Scientist: An exposed β-strand edge offers backbone hydrogen bonds, but a binder must also suit the greasy and charged side chains around it. That is the problem on TsaE, a gammaproteobacterial tRNA threonylcarbamoyladenosine biosynthesis protein.

The target is: MTTLADAAATDDFGRRIAAALGVFDAGLVVSLAGELGAGKTALARAVIQALGHRGHVVSPSYTLVEPYAFQSRTLYHLDLYRLGDPEELEFLGVREIDTRRDWVFVEWAERGTGFLPALDLQIDIAYAGTGRKAHASAYSDAGKRFLETLFETT

The starting 66-residue minibinder is: MKKLVLLLEIDPPDENGKPDIRMALAEYDDDKFKVKAKKDGDITKEELDELWKDYEEYLEKEKKNQ

Colleague: All structures and binding outcomes here are computed, not measured. The binder's first strand pairs with target R132, A134, A136 and A138. Each step mutates the best binder so far, the reference, which only an improvement replaces.

Scientist: Binder L6 touches target L147, L150 and F151; I10, target A9 and R132; M23, target R16 and F151. How does L6K+I10E+M23W compare?

Colleague: It probably underperforms the start badly. No reliable complex emerges, perhaps because charges enter hydrophobic sites.

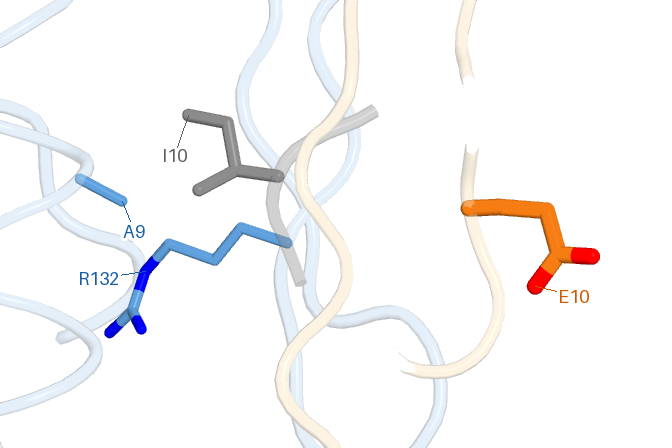
I10E overlaid on the earlier pose near target A9 and R132, with the old side chain gray, the new orange and target residues blue. Dashes in these pictures mark polar contacts in a single prediction; some don't hold up in repeat predictions, and the text doesn't count them.

Scientist: Binder loop residue P19 rests on target A8 and A9. Is P19S favourable?

Colleague: Favourable, by prediction, and it becomes the reference. Serine only grazes those alanines and target D12, so the benefit may come from a freer loop.

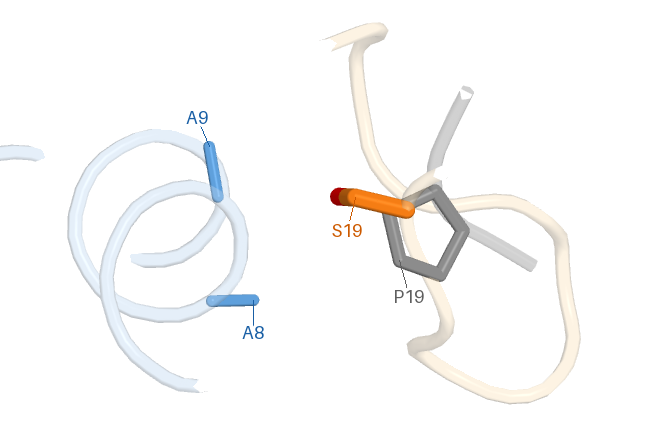
P19S beside target A8 and A9.

Scientist: Binder Y55 hydrogen-bonds to target H135, which binder L59 brushes, and K38 grazes target F151. How does binding shift with K38H+Y55I+L59Y?

Colleague: Predicted binding hardly shifts. Isoleucine still meets target H135, suggesting that hydrogen bond is dispensable. The other replacements make only glancing contacts.

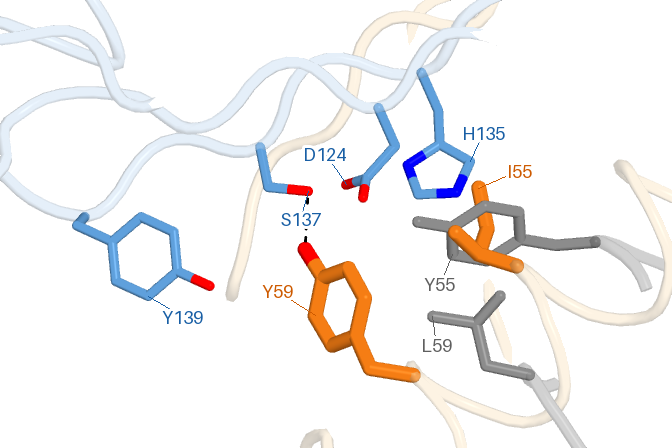
Y55I+L59Y near target H135 and S137.

Scientist: Binder I21 contacts target D12, F13 and R16, K38 skims target F151, and K53 has no steady partner. Is I21L+K38R+K53P stronger or weaker?

Colleague: Much weaker, in prediction, with no dependable pose. Proline may break the binder's helix, though its effect isn't isolated.

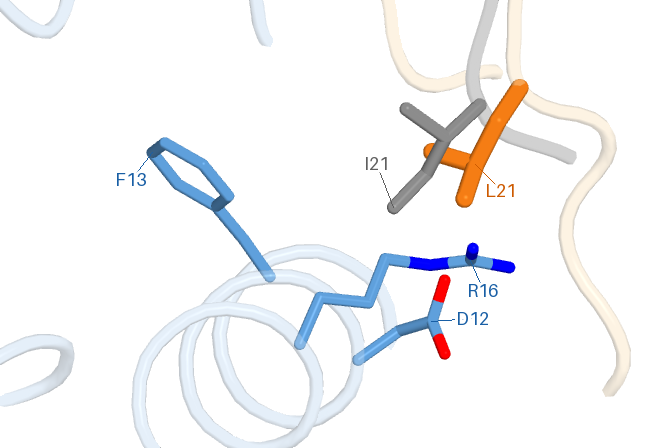
I21L near target D12, F13 and R16.

Scientist: Binder K2 brushes target K144, K53 lacks a partner, and Y55 bonds to target H135. Does K2I+K53N+Y55H reduce affinity?

Colleague: No, modelled affinity seems steady. Isoleucine reaches target S137 and Y139, and histidine retains target H135. Losses elsewhere may offset the gains.

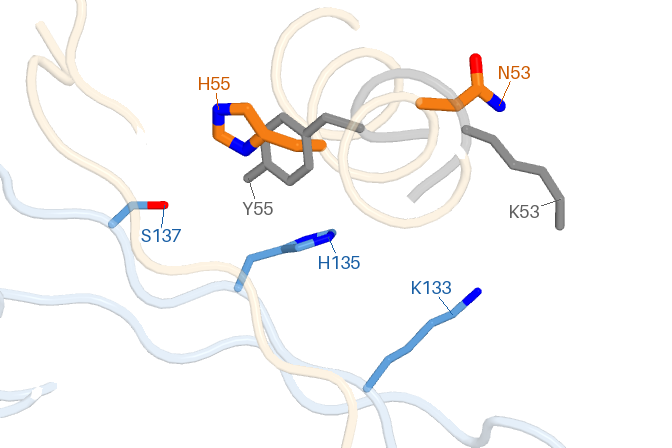
Y55H+K53N near target K133, H135 and S137.

Scientist: How does D40G+D54S+Y55F compare? Neither aspartate holds the target, while binder Y55 leans on target H135.

Colleague: It probably outperforms the reference by far, and all three carry forward. Phenylalanine lies against target H135 and S137, and serine grazes that histidine. A nonpolar ring may suit this strand face, but removing two negative charges could also matter.

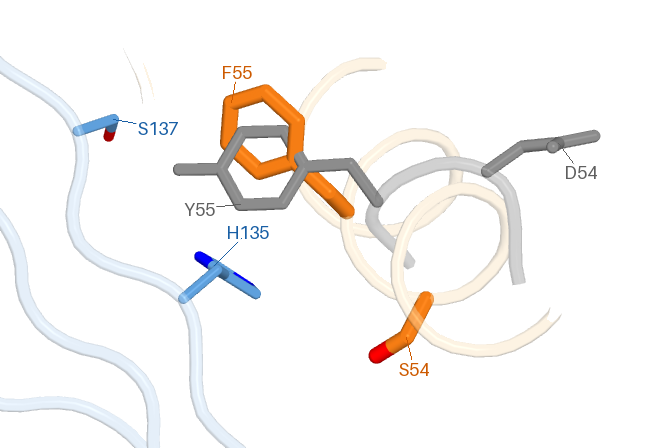
Y55F+D54S near target H135 and S137, with the old binder overlaid on the new pose.

Scientist: Binder V5 touches target S137; I21, target F13 and R16; A37, target F151. Is V5M+I21V+A37W favourable?

Colleague: It is predicted to be very unfavourable. Methionine moves to target H135, valine loses target F13, and tryptophan finds no steady partner. Poorer hydrophobic packing is a plausible cause.

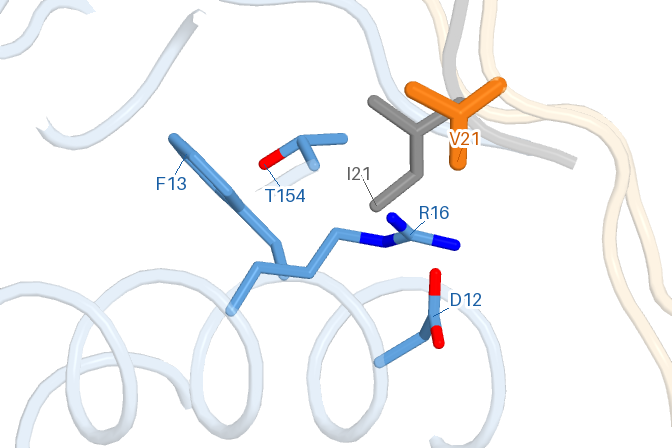
I21V near target D12, F13 and R16.

Scientist: Binder M23, A37 and K39 surround target F151, with K39 bonding to the target backbone. How does M23F+A37D+K39S shift binding?

Colleague: Predicted binding shifts sharply downward. Phenylalanine trades target F151 for R16, serine loses the backbone bonds, and aspartate puts charge against F151. Each could hurt.

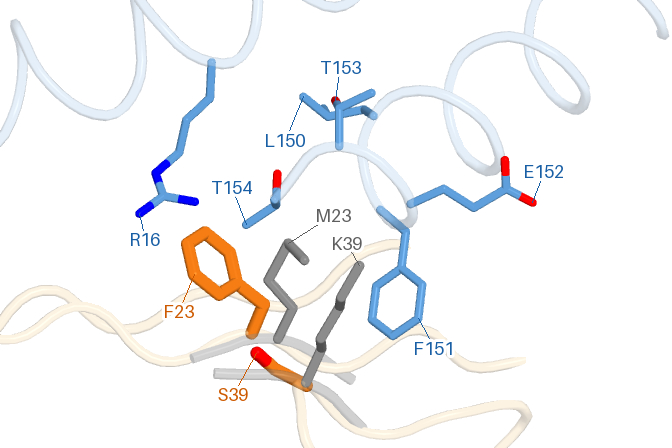
M23F+K39S near target R16, F151 and T154.

Scientist: Binder loop residue D42 has no lasting target contact. Is D42K stronger or weaker?

Colleague: Weaker, as modelled. Lysine makes no contact either. Some distant contacts rearrange, but nothing local explains the decline.

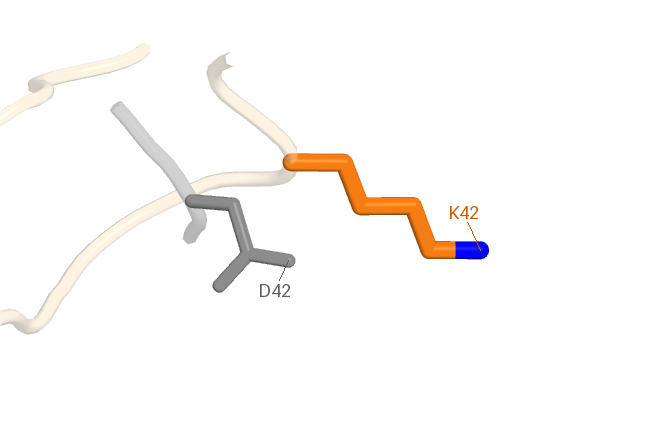
D42K, with the old binder overlaid on the new pose and no target residue nearby.

Scientist: Binder E9 salt-bridges target K133, P12 touches target G131, and I21 meets target F13 and R16. Does E9F+P12F+I21R reduce affinity?

Colleague: Yes, computed affinity seems to fall steeply, with no convincing complex. Arginine may be repelled by target R16 and ill-suited to F13.

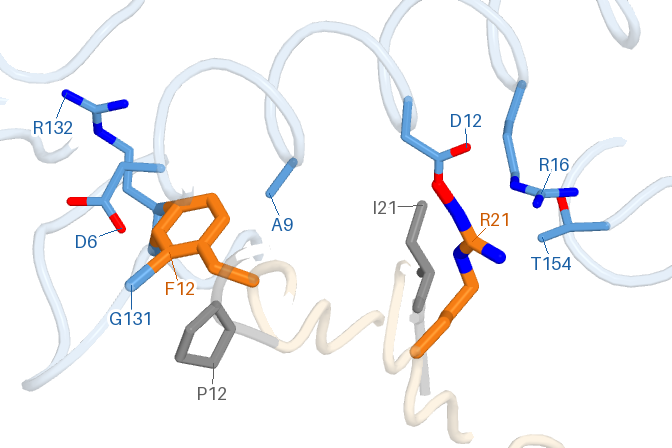
P12F+I21R near target D12, R16 and G131.

Scientist: Binder L8 touches target F13 and A134; S19, target A9 and D12; F55, target H135 and S137. Evaluate L8I+S19P+F55Y.

Colleague: It probably falls far below the reference. Isoleucine keeps leucine's contacts and tyrosine bonds to target S137, but proline loses a backbone hydrogen bond to target D12. That fits serine's earlier advantage without clearing the other mutations.

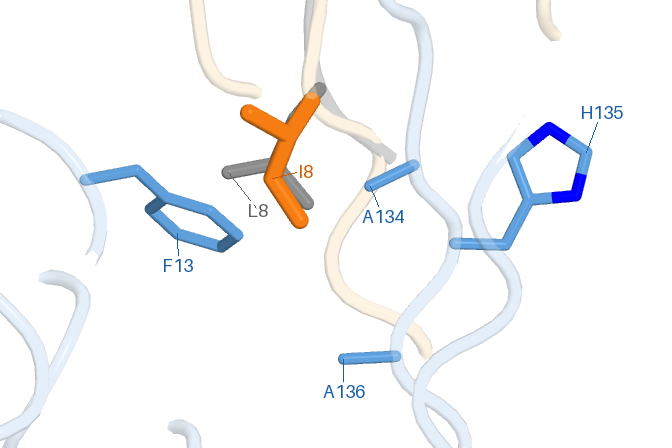
L8I near target F13 and A134.

Scientist: Binder I10 contacts target A9, F13 and R132, K18 grazes target D12, and L51 meets target K133. Is I10L+K18R+L51G favourable?

Colleague: Strongly unfavourable, by prediction. Leucine preserves the contacts, while arginine and glycine hold none. Glycine may loosen the binder's helix.

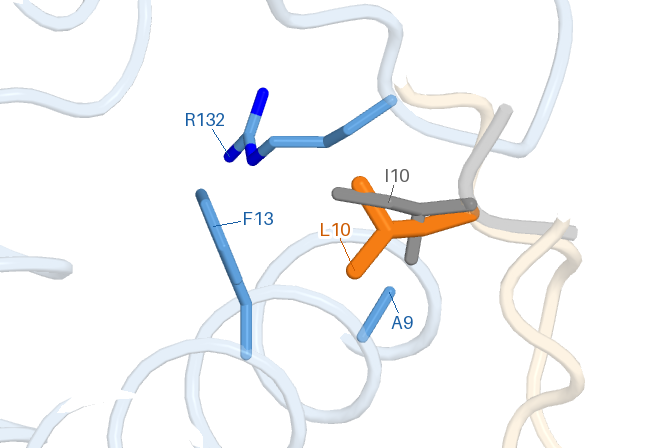
I10L near target A9, F13 and R132.

Scientist: Binder E9 pairs with target K133, A37 touches target F151, and D42 has no partner. Does E9L+A37G+D42K shift binding?

Colleague: Predicted binding shifts upward, giving a new reference. Leucine skims target R132 and K133, glycine skims target F151, and binder K39 gains a possibly helpful salt bridge to target E152. D42K alone looks harmful, so its companions presumably compensate or change its effect.

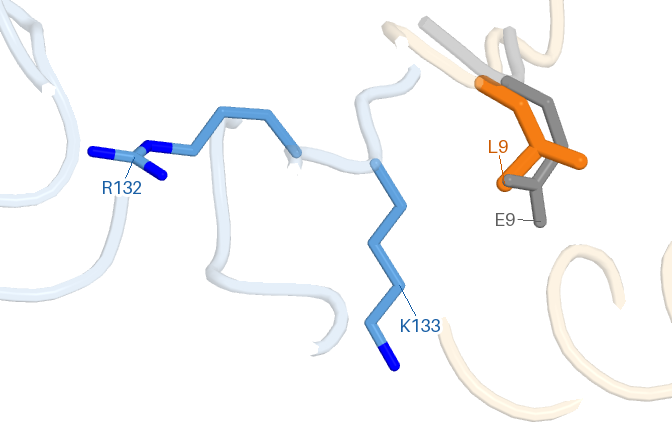
E9L near target R132 and K133.

Scientist: Binder P12 rests on target T130 and G131, S19 bonds to target D12, and L25 touches target F151. Is P12S+S19D+L25I stronger or weaker?

Colleague: Far weaker, as computed. Serine bonds to target T130 and isoleucine retains target F151, but aspartate loses the bond to target D12, perhaps through charge repulsion.

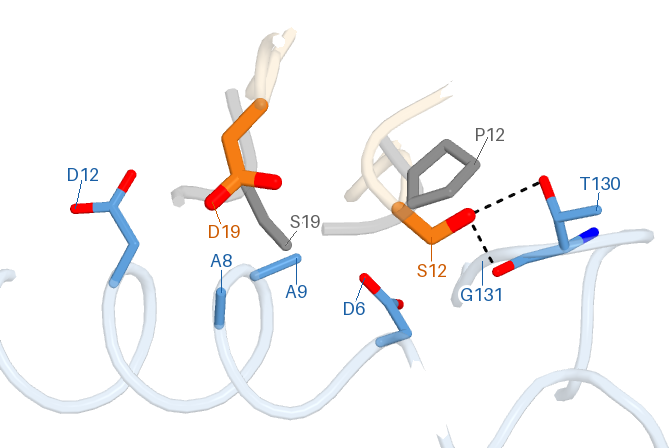
P12S+S19D near target A8, A9, D12 and T130.

Scientist: Binder L9 only brushes target R132 and K133. Does L9Y reduce affinity?

Colleague: Yes, predicted affinity seems to decrease. Tyrosine settles against target K133, but binder K39 loses its salt bridge and binder Y58 loses target H135 and Y139, which may outweigh that.

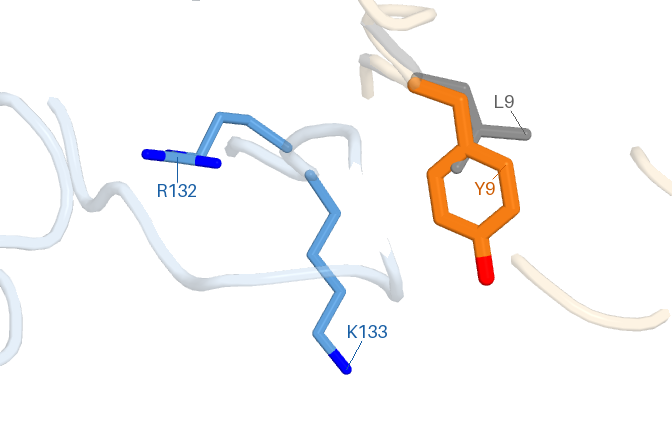
L9Y near target R132 and K133.

Scientist: Binder V5 touches target S137; P12, target T130 and G131; K39, target F151 and E152. How does V5A+P12D+K39S compare?

Colleague: It probably underperforms the reference greatly. Aspartate hydrogen-bonds to the target loop, but alanine scarcely reaches the target and serine loses target E152. Those shorter side chains may cost more than the new bonds repay.

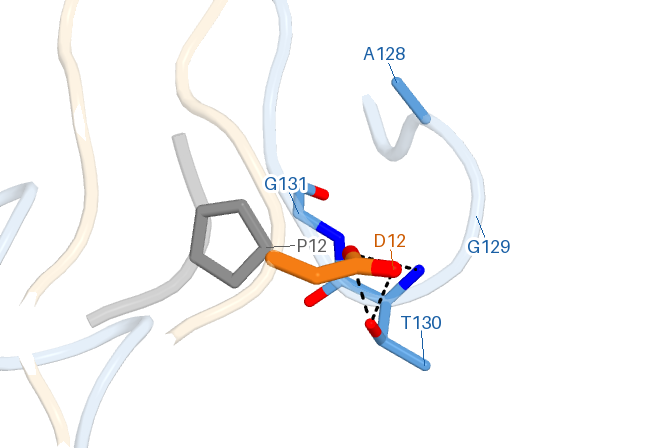
P12D near target T130 and G131.

Scientist: Binder Y58 hydrogen-bonds to target Q122 and Y139 and touches H135. Is Y58N favourable or unfavourable?

Colleague: Neither; the prediction looks neutral, so tyrosine stays. Asparagine bonds to target D124 and H135, apparently an even trade.

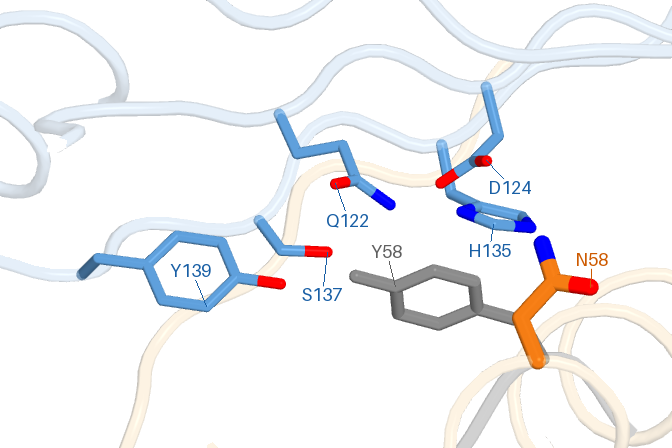
Y58N near target Q122, D124, H135 and Y139.

Scientist: Binder V5 sits against target S137. Does V5H shift binding?

Colleague: Modelled binding shifts far downward, despite a new hydrogen bond to S137. Valine's preference for β-strands may matter more.

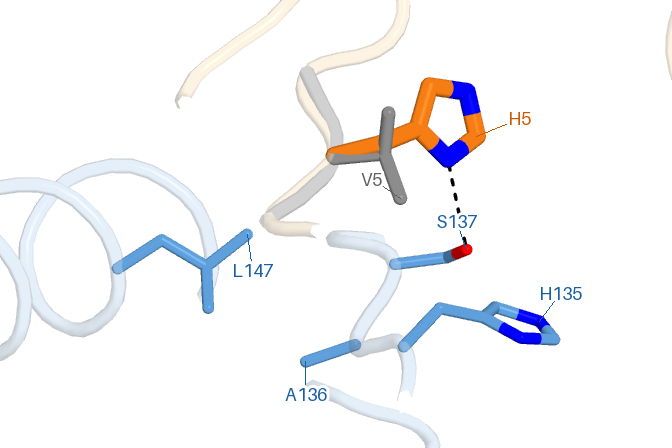
V5H near target H135 and S137.

Scientist: Which design comes out best?

Colleague: The one carrying E9L+P19S+A37G+D40G+D42K+D54S+Y55F, predicted to bind far better than the start through a confidently modelled interface.

Its sequence is: MKKLVLLLLIDPPDENGKSDIRMALAEYDDDKFKVKGKKGGKITKEELDELWKSFEEYLEKEKKNQ

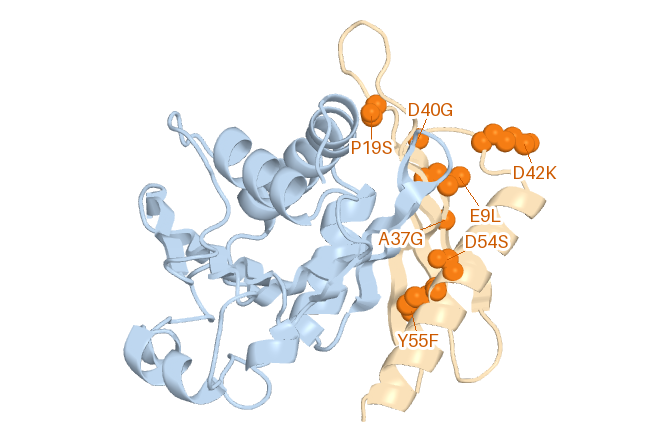
The final complex, with the target pale blue, the binder pale orange and mutated side chains as orange spheres.

Scientist: What does this target want from a binder?

Colleague: The predictions favour a hydrophobic pairing strand, with binder L4, L6, L8 and I10 bonding to the target's backbone while their side chains meet its helices. Binder V5 covers target S137, I21 covers target F13, and M23 and L25 cover target F151. They also favour a long, positive binder K39 near target E152, serine at binder position 19, and proline at 12. On the binder's helix, F55 suits target H135, while position 58 accepts either tyrosine or asparagine.

They argue against histidine at binder position 5 and tyrosine at 9. Less certainly, since those mutations come in groups, they disfavour charges against target F13 or F151, an acid near target D12, and proline or glycine within the binder's helix. An added hydrogen bond alone does not ensure better predicted binding.